Nanobody mutations against a TusA family sulfurtransferase

The site on this TusA family sulfurtransferase from Pseudomonadota posed a problem of mixed chemistry. Its largely helical surface placed nonpolar side chains among lysines and aspartates, so a binder had to cover greasy patches while accommodating charges of both signs. All structures and binding effects described here, however plausible, were computed rather than measured.

Target sequence: MHILDLSGMMCPIPVLKTKKFLAPLISGEKVTIITTDPDSLQDLKDFCHKTGNYLESQTRSSDKIITIIVRR

Starting nanobody: QVQLQESGGGLVQAGGSLRLSCAASGSNFIFDAMGWYRQAPGKQRELVAHSFPDGFSLYADSVKGRFTISRDNAKNTVYLQMNSLKPEDTAVYYCNAINLIGEDHVDDYWGQGTQVTVSS

Residues were numbered sequentially along each chain, without an antibody numbering scheme. Each mutant was built on and compared with the current lead, initially the starting nanobody.

Against the target, I98R in CDR3 made for a worse predicted binder. Ile98 had rested on target Pro12 and Ile13, whereas the arginine mutant could not be placed reliably. A long, charged side chain presumably suited that nonpolar patch poorly.

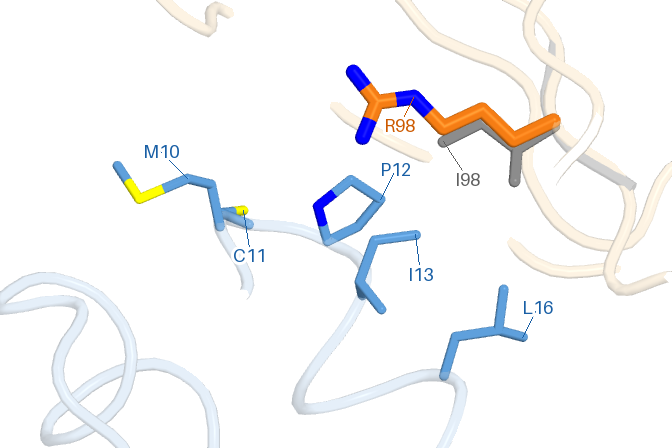
I98R is shown near target Pro12, Ile13 and Leu16, with the old side chain gray, the new one orange and target residues blue. Only one of the repeated predictions is pictured each time, with dashes for its possible hydrogen bonds; the discussion ignores those that don't recur across predictions.

With E103L in CDR3, the binder was predicted to hold the target about as tightly, and the lead was unchanged. The hydrogen bond to target Lys17 used the binder's backbone and survived the exchange. Binder Leu100 also reached target Lys20, without evident benefit.

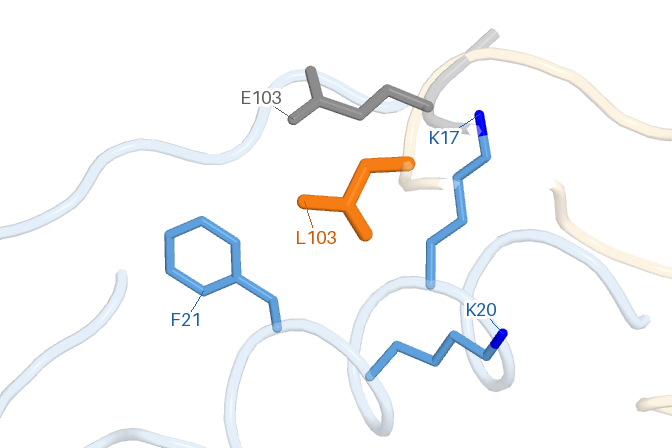
E103L is shown with target Lys17, Lys20 and Phe21.

The I101P variant was expected to bind about as strongly and was not kept. Neither isoleucine nor proline made lasting target contact, and CDR3 apparently tolerated the more rigid residue.

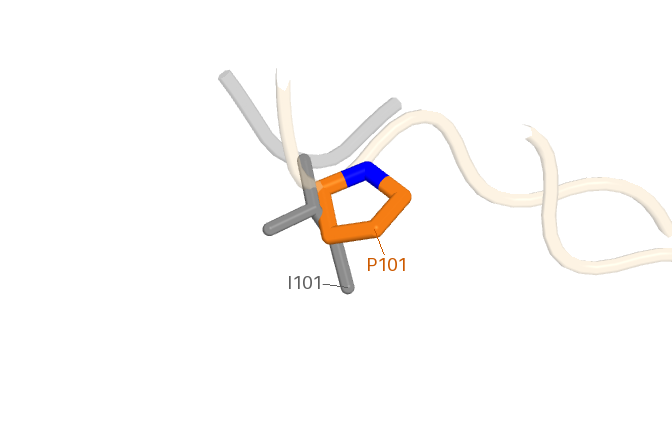
I101P is shown, with no target residue close enough to draw.

V106I in CDR3 made for an essentially unchanged binder in the predictions and was set aside. Both side chains lay against target Ile13. Neither the extra carbon nor an added contact between binder Leu100 and target Lys20 brought a clear advantage.

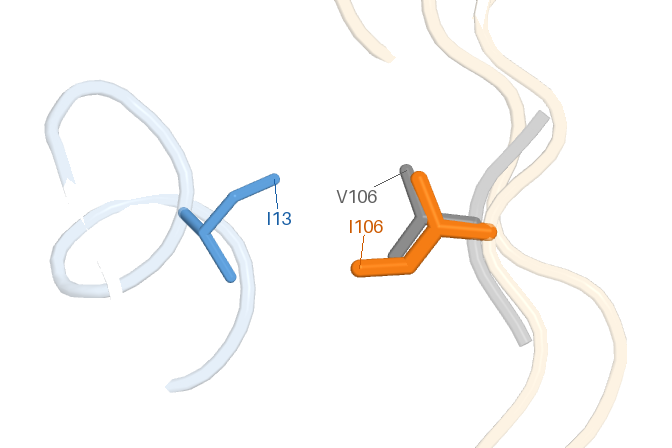
V106I is shown beside target Ile13.

With P53I, I101P and E103L together, the modelled binder held the target more tightly and became the current lead. Leu103 kept the backbone bond to target Lys17 and now lay against Lys20 and Phe21, while binder Leu100 gained contact and a backbone hydrogen bond with target Lys20. Positions 53, in CDR2, and 101 made no persistent contact. Because I101P and E103L had been neutral singly, the gain could have come from P53I or from the combination.

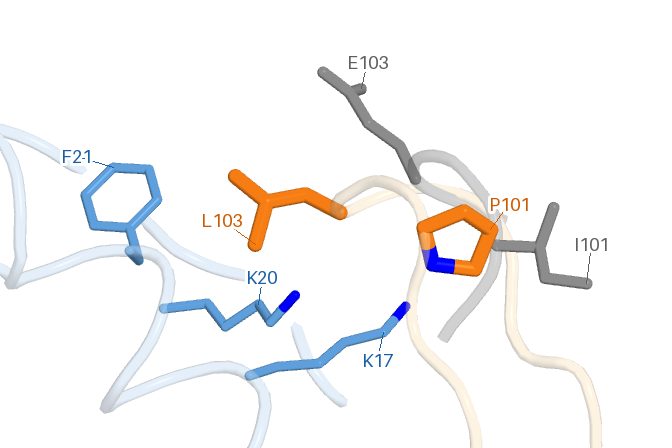
E103L and I101P are shown with target Lys17, Lys20 and Phe21.

The S57G variant was predicted to bind about as strongly and was not carried forward. Ser57 in CDR2 had only grazed target Lys50, so glycine probably gave up little. Neighboring Phe56 picked up contact with target Asp46.

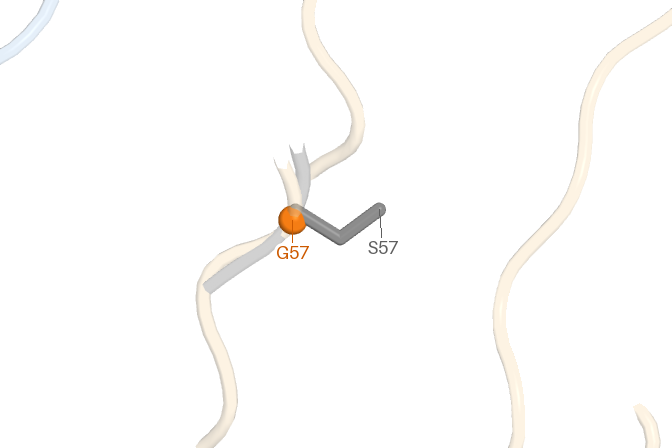
S57G is shown, with no target residue near enough to appear.

Together, D32Y and A33G in CDR1 made for a far worse predicted binder. Asp32 had touched target Leu16 and formed a salt bridge with Lys20, and Ala33 had brushed Leu16. No dependable complex emerged for the mutant. Lost charge, added bulk or glycine's flexibility could each have contributed.

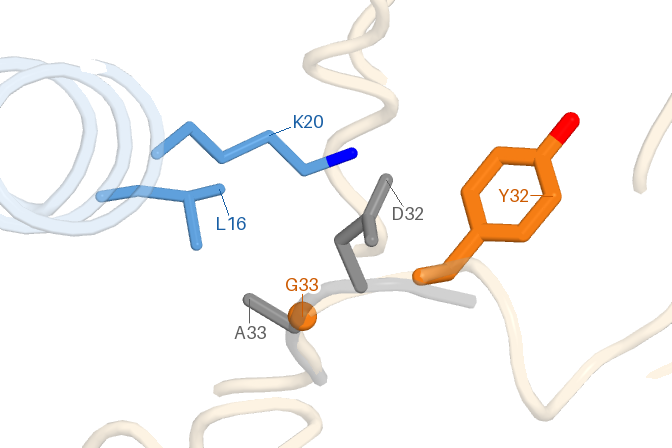
D32Y and A33G are shown near target Leu16 and Lys20, with the variant laid onto the earlier design's pose.

With A33V and G102T, computed binding was tighter, and both mutations entered the lead. Val33 nestled against target Pro12 and Leu16, where alanine had scarcely reached Leu16, while position 102 in CDR3 remained without stable contact. Other contacts shifted, including the loss of binder Leu100's hydrogen bond to target Lys20. Better filling of the nonpolar patch was a plausible cause, although A33V was not tested alone.

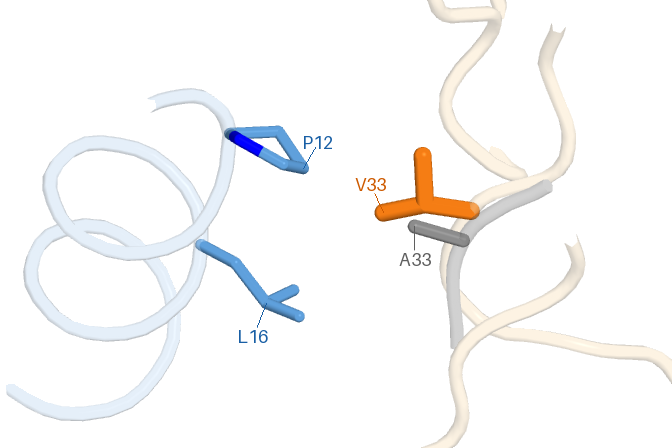
A33V is shown with target Pro12 and Leu16.

The variant combining F52Y, F56Y and I98K was expected to bind far less strongly. In the lead, Phe52 in CDR2 covered target Pro12, Val15 and Leu16, Phe56 met Val15, Asp46, Phe47 and Lys50, and Ile98 touched Pro12 and Ile13. The mutant had no trustworthy binding position. Its resemblance to I98R cast suspicion on a positive charge at 98, but the mutations could not be separated.

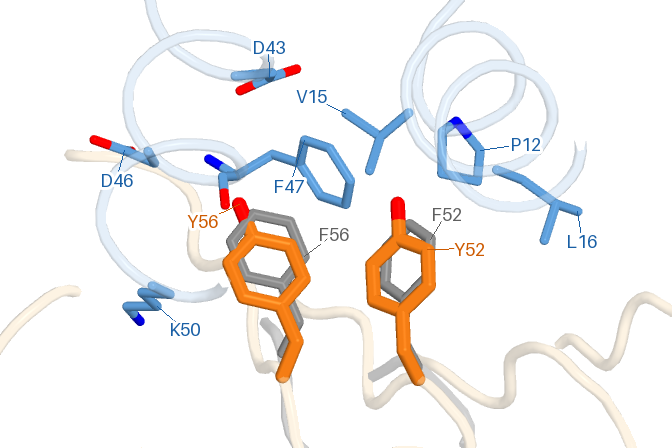
F56Y and F52Y are shown with target residues including Pro12, Val15, Leu16 and Phe47.

Against the target, L58K in CDR2 made for a better predicted binder and was adopted. Leucine had merely leaned on target Asp43, whereas lysine formed salt bridges with Asp39 and Asp43 and touched Cys11. Matching this acidic patch apparently outweighed the loss of binder Leu47's contact with target Cys11.

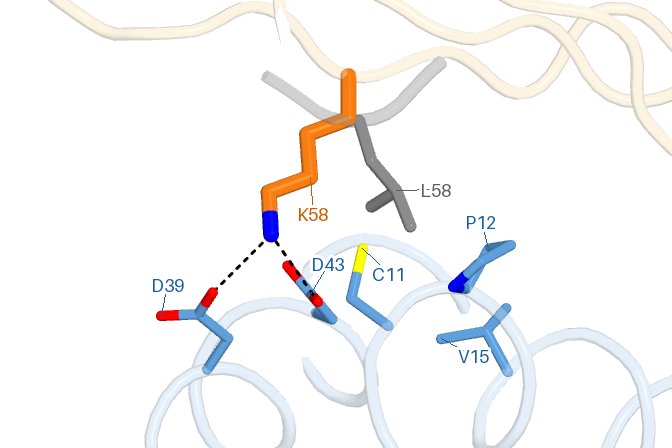
L58K is shown with target Cys11, Asp39 and Asp43.

With F56H, the modelled binder held the target less tightly. Phenylalanine had spanned target Val15, Asp46, Phe47 and Lys50, but histidine retained only Lys50. The salt bridges from binder Asp32 and Asp54 also disappeared. The smaller, more polar ring probably covered this surface too poorly to hold its surroundings in place.

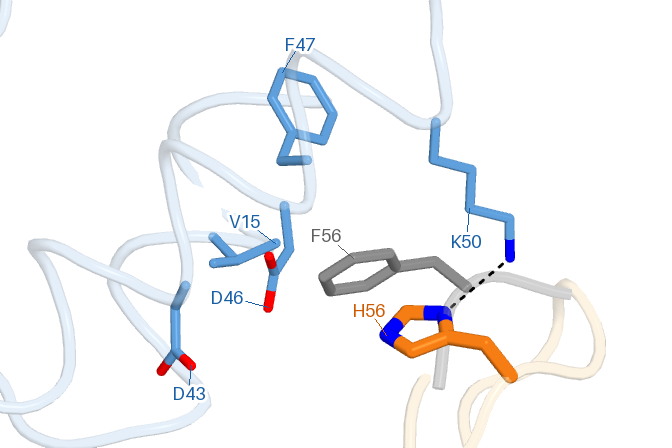
F56H is shown with target Val15, Asp46, Phe47 and Lys50.

The D54E variant was predicted to bind more strongly and became the current lead. Glutamate preserved the salt bridge from CDR2 to target Lys19 and added close contact with Lys19, Phe47 and Thr51. Its extra methylene seemed to provide reach without sacrificing charge. Among other adjustments, binder Asp32 switched its salt bridge from target Lys20 to Lys19, and binder Ile98 exchanged target Ile13 for Leu16.

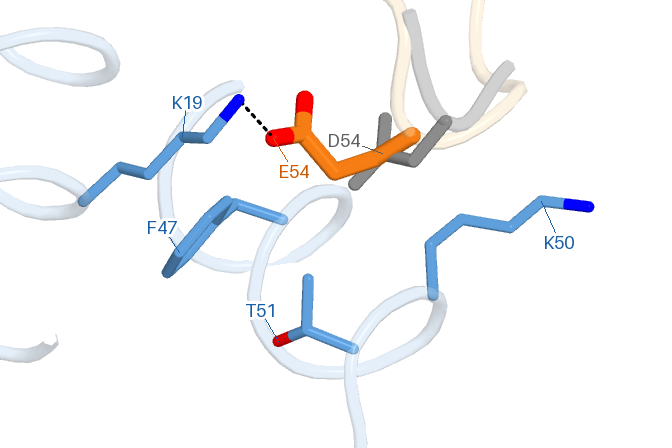
D54E is shown with target Lys19, Phe47 and Thr51, with the old binder laid onto the new pose.

L100F in CDR3 made for a far worse binder in the predictions. Phenylalanine kept leucine's contacts with target Leu16 and Lys17 and its backbone bond to Lys20, which had re-formed, and also lay against Lys20. However, binder Ile98 lost target Leu16, and binder Leu103 lost target Phe21. The ring may have crowded the loop, though the contacts did not fully explain so large a decline.

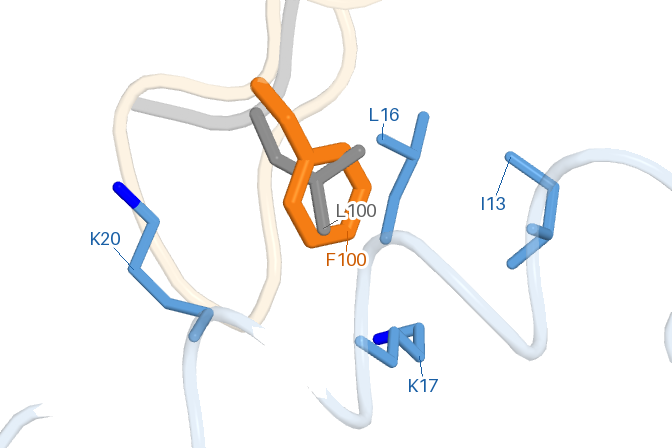
L100F is shown with target Leu16, Lys17 and Lys20.

With L100F and V106N together, computed binding was far weaker than in the lead. Phe100 made the same contacts as in the single mutant, and polar Asn106 gave up valine's contact with target Ile13. Since L100F alone had been very damaging, the cost of V106N remained uncertain.

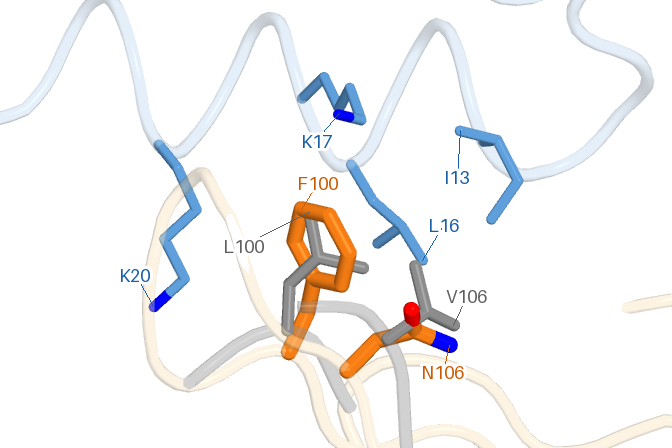
L100F and V106N are shown with target Ile13, Leu16, Lys17 and Lys20.

The E54L variant was expected to bind less strongly. Leucine still touched target Lys19 and Phe47 but lost Thr51 and the salt bridge, suggesting that nonpolar contact could not replace the negative charge.

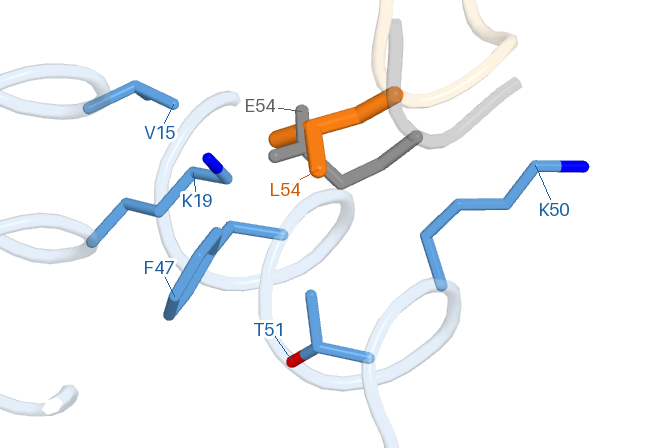
E54L is shown with target Lys19, Phe47 and Thr51.

Against the target, F52Y alone made for a better predicted binder and joined the lead. Phe52 by then touched target Pro12 and Val15, and tyrosine extended that coverage to Leu16. No hydrogen bond appeared for the hydroxyl, so a closer fit was the likelier explanation. The earlier triple mutant had thus concealed a mutation that could be useful.

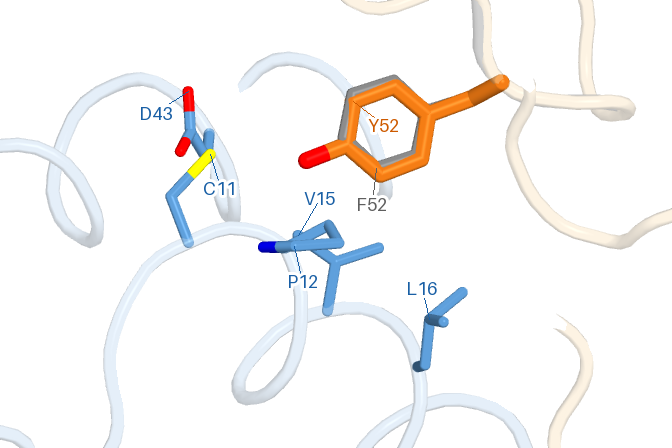
F52Y is shown with target Pro12, Val15 and Leu16.

With V33I, the binder was predicted to hold the target less tightly. Isoleucine met target Pro12 and Leu16 as valine had, but binder His50 lost target Cys11 and binder Tyr52 lost target Leu16. The added carbon probably displaced these neighbors in an already filled space.

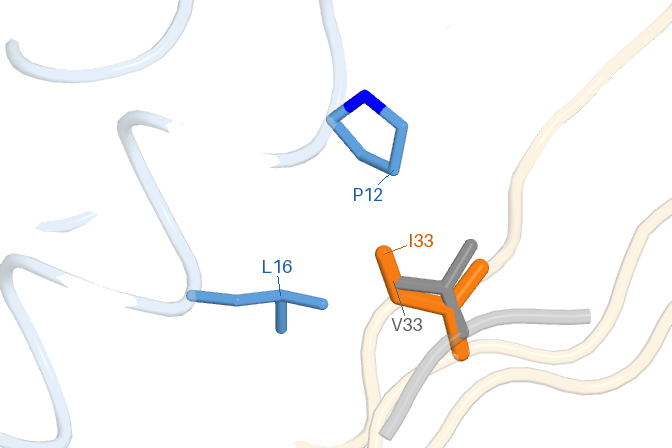
V33I is shown with target Pro12 and Leu16.

The E54K variant was expected to bind far less strongly. Lysine still touched target Lys19 but lost the salt bridge, along with Phe47 and Thr51. Repulsion between like charges would explain why reversing the charge cost more than removing it had.

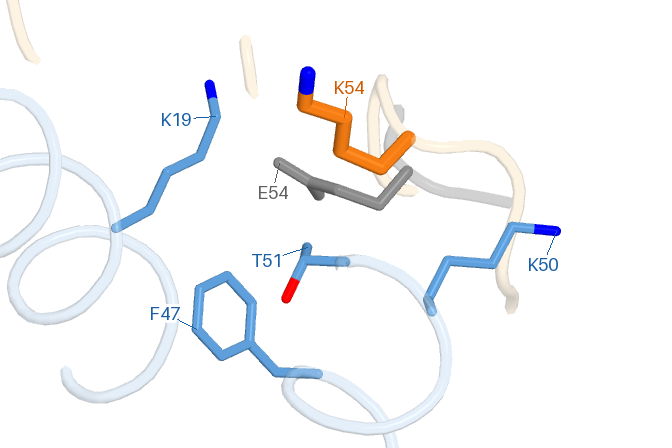
E54K is shown with target Lys19, Phe47, Lys50 and Thr51.

The best design overall carried A33V, F52Y, P53I, D54E, L58K, I101P, G102T and E103L. Its interface was modelled with confidence, and its predicted binding was far better than that of the starting nanobody.

Final nanobody: QVQLQESGGGLVQAGGSLRLSCAASGSNFIFDVMGWYRQAPGKQRELVAHSYIEGFSKYADSVKGRFTISRDNAKNTVYLQMNSLKPEDTAVYYCNAINLPTLDHVDDYWGQGTQVTVSS

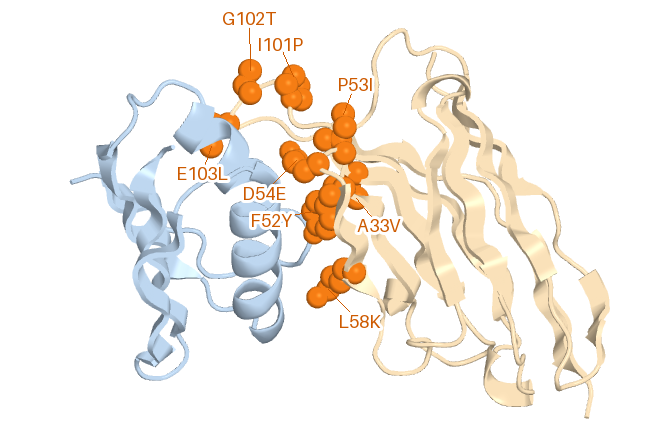
The whole final complex is shown with the target pale blue, the binder pale orange and side chains differing from the start as orange spheres.

The predictions favored closely fitted, uncharged side chains over target Pro12, Ile13, Val15 and Leu16: valine at binder position 33, tyrosine at 52, isoleucine at 98, leucine at 100 and valine or isoleucine at 106. Binder Phe56 covered target Phe47 and its neighbors, while the backbone of binder residues 100, 101 and 103 hydrogen bonded to target Lys17 and Lys20. Around this core, the predictions favored complementary charges, with Glu54 and the retained Asp32 facing target Lys19, and Lys58 facing target Asp39 and Asp43. They argued against positive charge at 54 or 98, loss of the acid at 54, histidine at 56, the D32Y and A33G pair, and side chains bulkier than valine at 33 or leucine at 100.